# Nanobody mutations against ribosome-binding factor A

The target was ribosome-binding factor A from Ignavibacteriota: MMSVRLNKINALLKEELSLIFLHKLQDPAIGLITITGVKVSPDLKVAKVYVSVYDKGLREDILNKLTDLRGLIRGQLAQRVRNIRRMPELNFYIDDTLDYVEKIENIFREIHKDDNKQDE

The starting nanobody was: QVQLQESGGGLVQPGGSLRLSCAASGFTFLLSVMSWVRQAPGEGREWVSSIEGFGRRAYYADSVKGRFTIARDNVKNTLYLLMDSLKSDDTAVYYCARSVTLRRPPESWGQGTQVTVSS

Here is the predicted structure of the unmutated complex.
Amino acid sequence: MMSVRLNKINALLKEELSLIFLHKLQDPAIGLITITGVKVSPDLKVAKVYVSVYDKGLREDILNKLTDLRGLIRGQLAQRVRNIRRMPELNFYIDDTLDYVEKIENIFREIHKDDNKQDE
Amino acid sequence: QVQLQESGGGLVQPGGSLRLSCAASGFTFLLSVMSWVRQAPGEGREWVSSIEGFGRRAYYADSVKGRFTIARDNVKNTLYLLMDSLKSDDTAVYYCARSVTLRRPPESWGQGTQVTVSS
Repeated sequence: MMSVRLNKINALLKEELSLIFLHKLQDPAIGLITITGVKVSPDLKVAKVYVSVYDKGLREDILNKLTDLRGLIRGQLAQRVRNIRRMPELNFYIDDTLDYVEKIENIFREIHKDDNKQDE
Repeated sequence: QVQLQESGGGLVQPGGSLRLSCAASGFTFLLSVMSWVRQAPGEGREWVSSIEGFGRRAYYADSVKGRFTIARDNVKNTLYLLMDSLKSDDTAVYYCARSVTLRRPPESWGQGTQVTVSS
């Protein structure tokens, strides 16, 4: 019961935050900022929002900017999701899962470099 | 399409004041560090002032500190430079510039507005 409701809330907030980012926070020089997960606490007071920022050199700067904008983003989220009596406070975190995947793919690419040096 | 359009330049006497404006579009203004950079005739570009996205921190070159004030209006997506106690050395073309972070060079520039301080 509780985990099903939390999963539905997590999915709803992830989708609505993704739309806010797509429509209000797009910037060509920053590149893609993706909401990769939302985890609402069982008491519904806090939501952990995981973001992926492609440019490693910008991640800390972007995290700080989003943290400064927490109130604005929460307010826009509350306008979009009116069936939640009290919108959770938002805490932003960097999701570095793509770094790990990219690291593994680079290792495989290095292994396969020797396979691809079979010239004709 | 990133656009930065400066205005408010002109001819003033020493000790006078001007307010420059820069209208911005095509990027997320709130996420941007906005800067004023000036170029005097025959000189390179000189950084003047920068302001972070929420307007909480502003920075100034020593040559303008105490005389110039940078401000931003995040509702109108507009950057300002309030220039007081102008000197002949302040004569330059003033450019509005946009960066993602203070640690990187600007990605976008305006066309500039001329400020001339002459007696």

The site joined two kinds of surface. Target Leu25, Ala29, Ile30, Leu58 and Leu69 offered nonpolar contacts to binder Leu30, Leu31, Phe54 and Val100. Target Asp27, Asp61 and Asp55 formed salt bridges with the CDR3 residues Arg98, Arg103 and Arg104, respectively.

Every structure and binding outcome here came from a prediction of the interface, and none was measured. Each mutant was made from and compared with the parent, the best design up to that point. Residues are numbered sequentially, without an antibody numbering scheme.

## F27P+L31Q

Computed binding went down with F27P+L31Q. In CDR1, Phe27 had only grazed the target, whereas Leu31 had rested against target Leu25, Ile30 and Lys65. The mutant had no reliable pose. Polar glutamine may have suited that patch poorly, or proline may have bent the loop; the pair could not separate these effects.

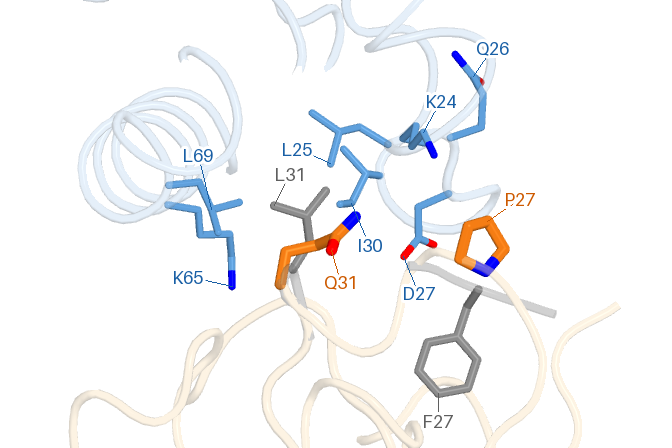
F27P+L31Q laid onto the parent's pose near target Leu25, Asp27, Ile30 and Lys65, with old side chains gray, new ones orange and target residues blue. In every panel, a dashed line is a polar contact in that particular model; only those that persist from model to model count as bonds in the text.

## R103S

R103S lowered computed binding. Arg103 in CDR3 had formed a salt bridge with target Asp61 and a hydrogen bond to the backbone of target Gly57. Serine is neutral and probably too short to replace either, though the mutant's placement was uncertain.

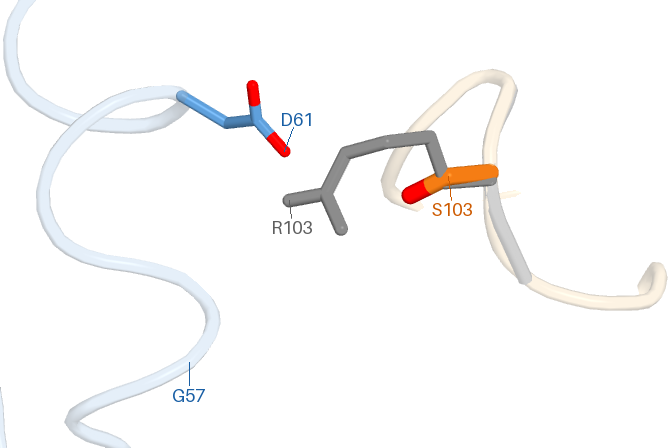
R103S beside target Gly57 and Asp61.

## T28N

With T28N, computed binding went up, and this mutant became the parent. Like threonine, Asn28 in CDR1 hydrogen-bonded to the backbone of target Gln26 and, through its own backbone, to target Asp27. It added a bond to the backbone of target Lys24. The amide's extra bond plausibly outweighed two lost contacts, between position 28 and target Leu25 and between the side chain of binder Leu31 and target Lys65.

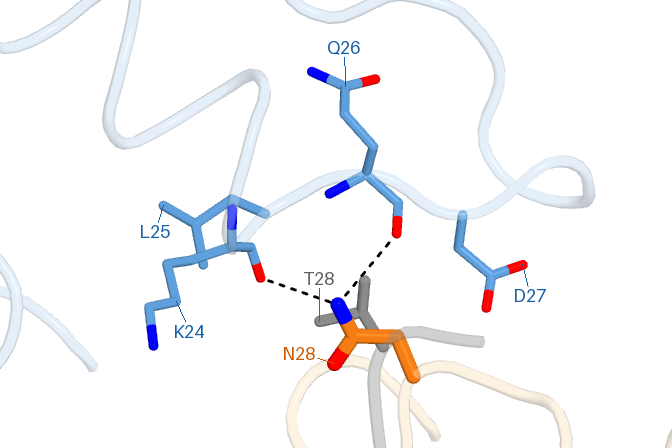
T28N alongside target Lys24, Leu25, Gln26 and Asp27.

## T101L

T101L sent computed binding sharply down. Thr101 in CDR3 had sat against target Asp61, and no dependable pose emerged with leucine. A larger, wholly nonpolar side chain probably made a poor neighbor for that carboxylate.

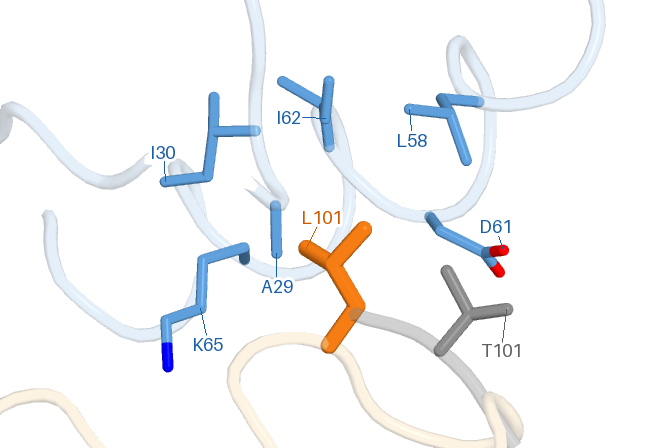
T101L near target Leu58, Asp61 and Lys65.

## R98N

Computed binding fell steeply with R98N. Arg98 in CDR3 had paired with Asp27 in a target loop. The mutant could not be placed with confidence, but asparagine lacks arginine's charge and reach, making the lost salt bridge the likely cause.

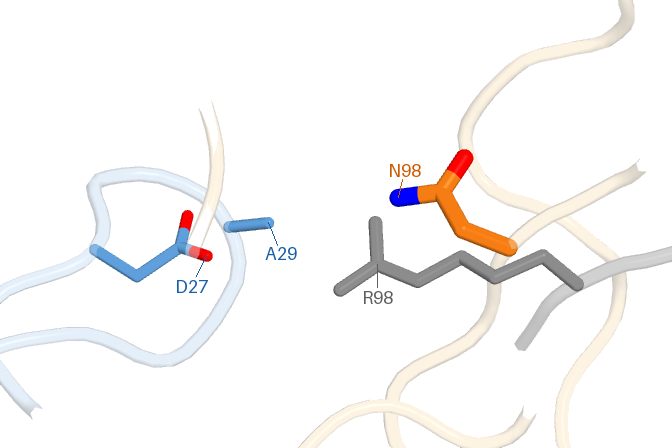
R98N with target Asp27 and Ala29.

## F54Y

F54Y left computed binding about the same, so the parent stayed. Phe54 in CDR2 had touched Leu69 on a target helix, and tyrosine extended the contact to target Asp68 and Leu72. The broader footprint brought no evident benefit.

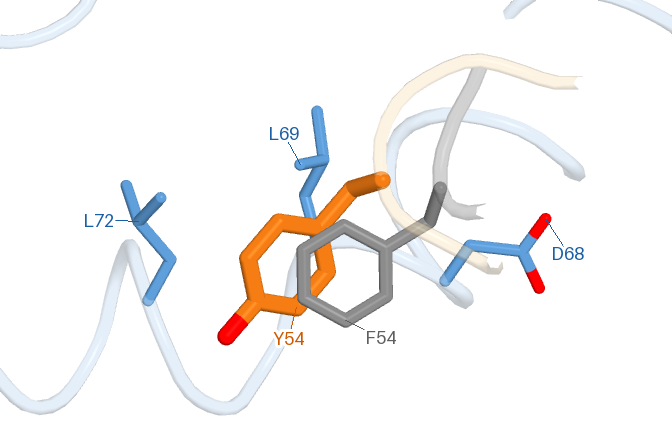
F54Y facing target Asp68, Leu69 and Leu72.

## V100T

V100T produced a large drop in computed binding. Val100 in CDR3 had nestled among target Ala29, Ile30 and Leu58 while its backbone hydrogen-bonded to target Lys65. Threonine, which gave no trustworthy pose, has nearly the same shape but replaces a methyl with a hydroxyl. The cost probably lay in burying a polar group among nonpolar ones.

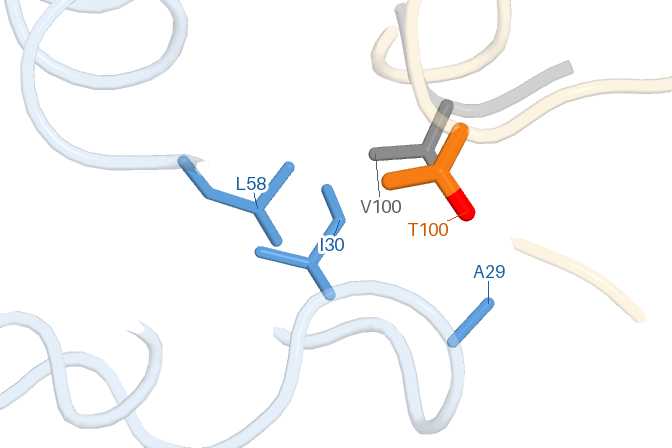
V100T amid target Ala29, Ile30 and Leu58.

## F54Y+T101S

Computed binding rose with F54Y+T101S, and both mutations were carried forward. Tyr54 lay against target Leu69 and Leu72, while Ser101 hydrogen-bonded to target Asp61, which threonine had merely leaned on. Because F54Y alone had been neutral in the same parent, serine's new bond was the likelier source of the gain, although it may have needed the tyrosine.

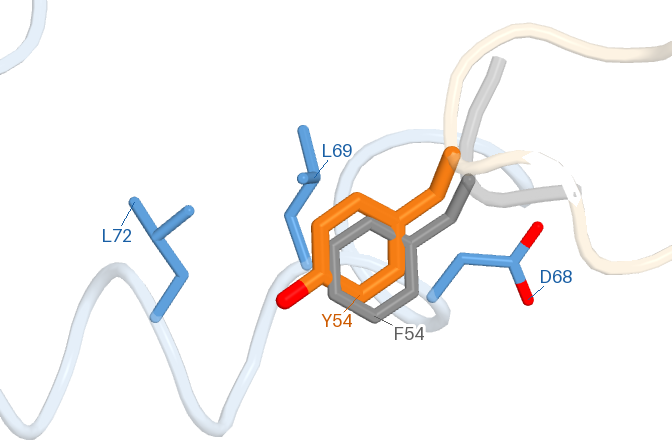
The F54Y mutation with target Asp68, Leu69 and Leu72.

## V100L

V100L took computed binding down. Leucine kept valine's contacts with target Ala29, Ile30 and Leu58, as well as the backbone bond to target Lys65, so the contacts did not explain the loss. Together with V100T, the result suggested that both shape and nonpolar character mattered here.

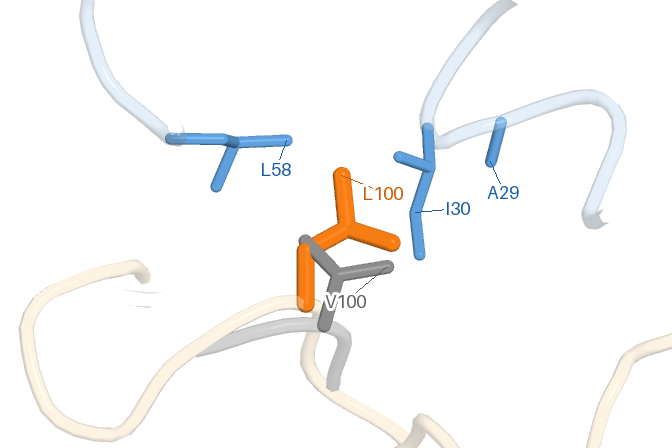
V100L next to target Ala29, Ile30 and Leu58.

## R103L

Computed binding went far down with R103L. Arg103 had retained its salt bridge to target Asp61 in this parent. Leucine offered bulk without charge, presumably a poor match for the acidic helix surface, and the model found no convincing pose.

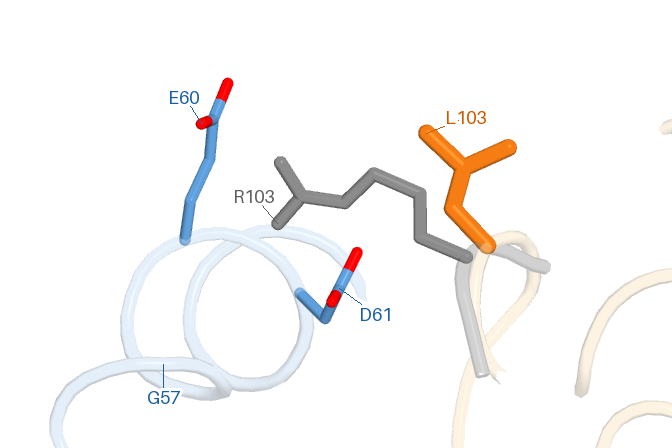
R103L overlaid on the parent's pose, with target Gly57, Glu60 and Asp61.

## R103S with T28N+F54Y+T101S

In the current parent, R103S cut computed binding heavily. It again removed the charge paired with target Asp61 and left the pose unresolved. The neighboring bond from binder Ser101 to that aspartate apparently had not made the arginine dispensable.

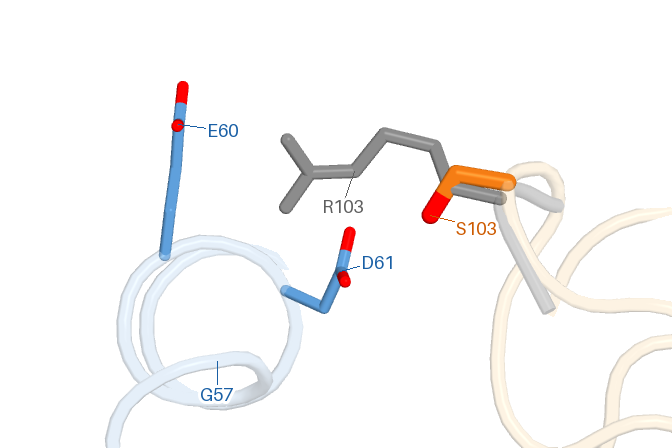
R103S laid onto the parent's pose beside target Gly57, Glu60 and Asp61.

## R56A+S101N

R56A+S101N drove computed binding far down. Arg56 in CDR2 had formed a salt bridge with target Asp68, and Ser101 a hydrogen bond with target Asp61. Alanine removed the charge, while asparagine may have been too large for serine's place. With two mutations and no reliable pose, neither could be singled out.

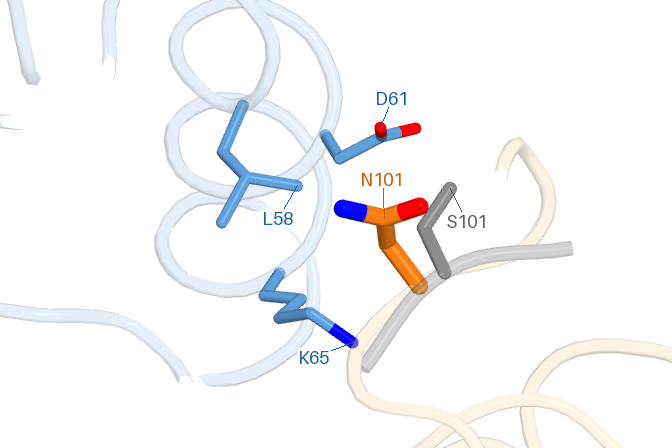
S101N superimposed on the parent's pose near target Leu58, Asp61 and Lys65.

## L31Q+R103P

A steep fall in computed binding followed L31Q+R103P. Leu31 had lain against target Leu25, Gln26 and Ile30, and Arg103 had paired with target Asp61. The mutant's position was uncertain; added polarity in CDR1, lost charge and proline's constraint on CDR3 could each have contributed.

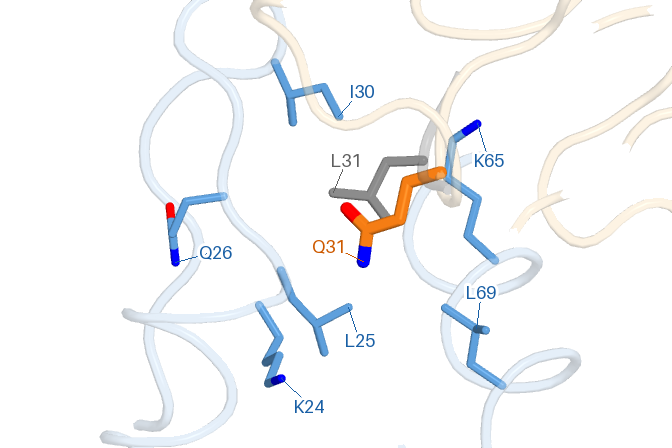
L31Q laid onto the parent's pose among target Leu25, Gln26, Ile30 and Lys65.

## R56H

Computed binding held roughly level with R56H, which was not kept. Histidine only brushed target Asp68, where arginine had made a salt bridge. That bridge therefore seemed to add little, hinting that S101N was the costlier half of R56A+S101N.

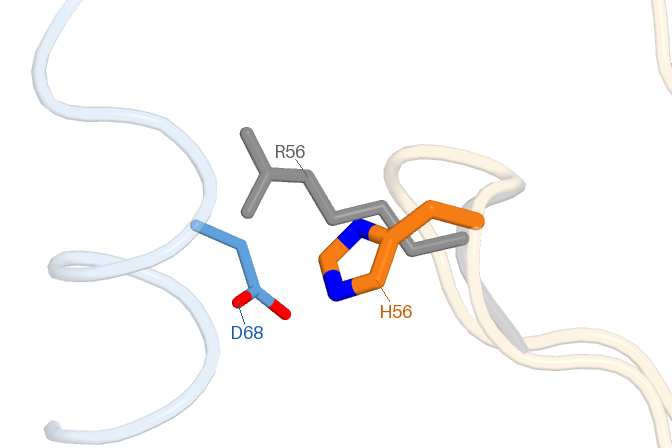
R56H opposite target Asp68.

## R56G+R103T

With R56G+R103T, computed binding dropped sharply. The mutations removed the arginines paired with target Asp68 and Asp61, and no credible pose remained. The single mutants pointed to position 103 as the main cause, although glycine might also have loosened CDR2.

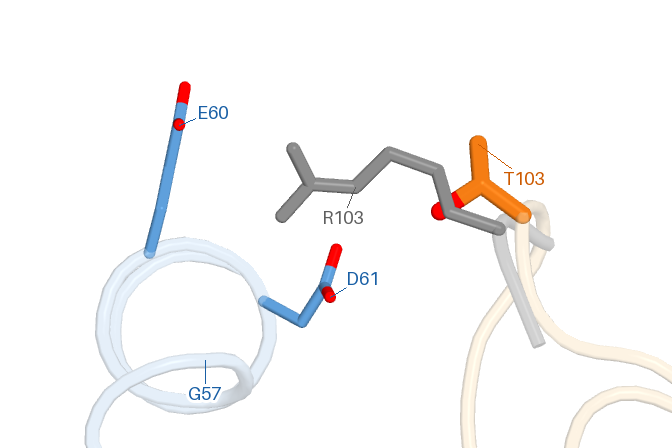
R103T overlaid on the parent's pose near target Gly57, Glu60 and Asp61.

## L30F

L30F brought computed binding far down. Both leucine and phenylalanine at this CDR1 position rested on target Leu69, so the contacts left the loss unexplained. The rigid, bulkier ring may have fitted the helix less well.

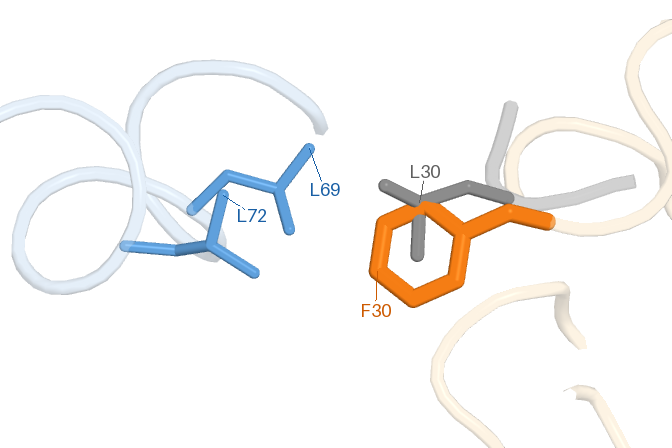
L30F by target Leu69 and Leu72.

## R103Q

Computed binding fell a long way with R103Q. Glutamine is fairly long and can donate hydrogen bonds, but it cannot reproduce arginine's salt bridge to target Asp61, and the mutant had no settled pose. Polarity without positive charge appeared insufficient.

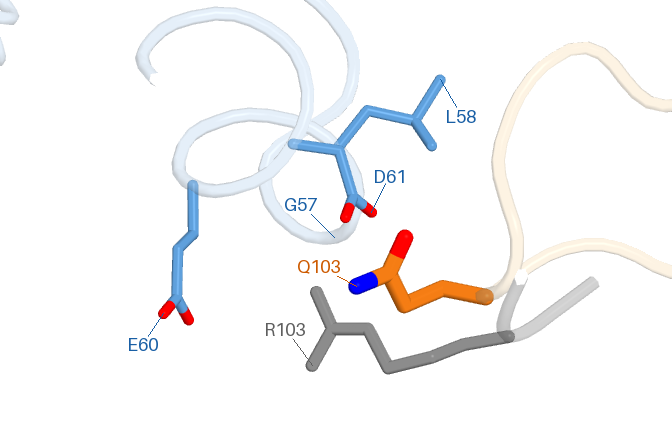
R103Q superimposed on the parent's pose with target Gly57, Leu58, Glu60 and Asp61.

## S101G

S101G greatly lowered computed binding. Glycine removed the hydroxyl available to bond with target Asp61, and the complex could not be modelled confidently. The lost bond, greater CDR3 flexibility or both may have been responsible.

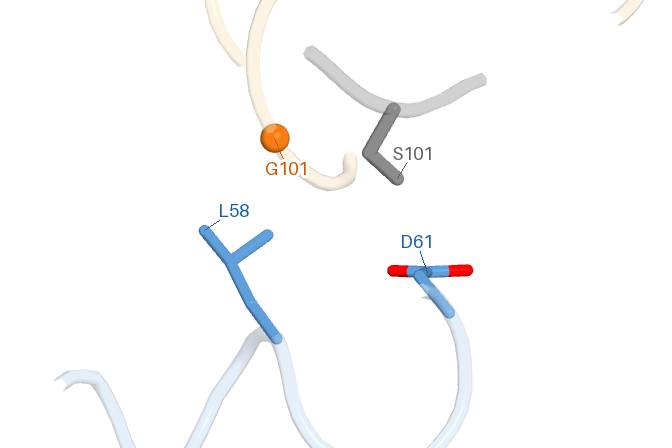
S101G laid onto the parent's pose next to target Leu58 and Asp61.

## E107D

Computed binding went up with E107D, and the mutation was kept. Glu107 in CDR3 had made no consistent target contact in the parent, and the shorter aspartate only skimmed target Ala29. So faint a contact did not account for the gain.

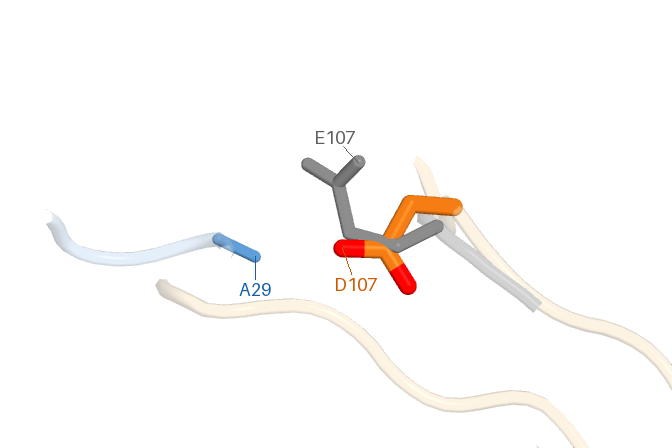
E107D near target Ala29.

## T28N+F54Y+T101S+E107D

The best design overall carried these four mutations: QVQLQESGGGLVQPGGSLRLSCAASGFNFLLSVMSWVRQAPGEGREWVSSIEGYGRRAYYADSVKGRFTIARDNVKNTLYLLMDSLKSDDTAVYYCARSVSLRRPPDSWGQGTQVTVSS

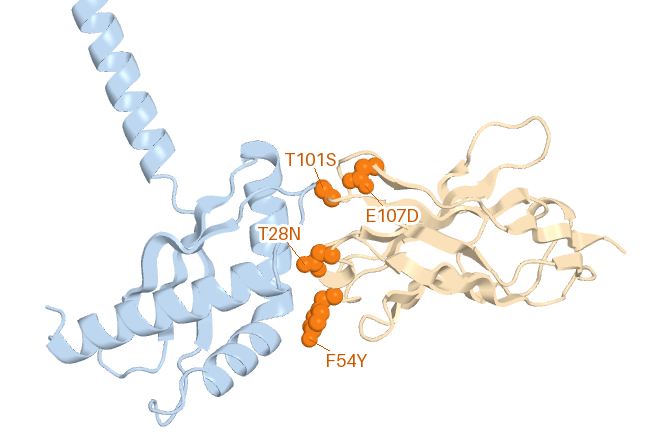
The whole final complex, with the target pale blue, the binder pale orange and the side chains of T28N+F54Y+T101S+E107D as orange spheres.

Its computed binding was far above that of the start, and its interface was predicted with moderate confidence.

The predictions favored a CDR3 that matched the target's acids and filled the nonpolar patch beside them. That meant arginine at 98 for target Asp27, arginine at 103 for target Glu60 and Asp61, a small hydroxyl side chain at 101 for target Asp61, and valine at 100 for target Ala29, Ile30 and Leu58. Binder Arg104 paired with target Asp55 but was never varied, and aspartate was preferred at 107 for unclear reasons.

In CDR1, they favored asparagine at 28 to bond with the target backbone, leucine at 30 against target Leu69, and probably leucine at 31, which was changed only in double mutants. CDR2 was more tolerant, accepting phenylalanine or tyrosine at 54 and arginine or histidine at 56. The changes to avoid, as predicted, were loss of charge at 98 or 103, added polarity or size at 100, a bulky residue or glycine at 101, and phenylalanine at 30.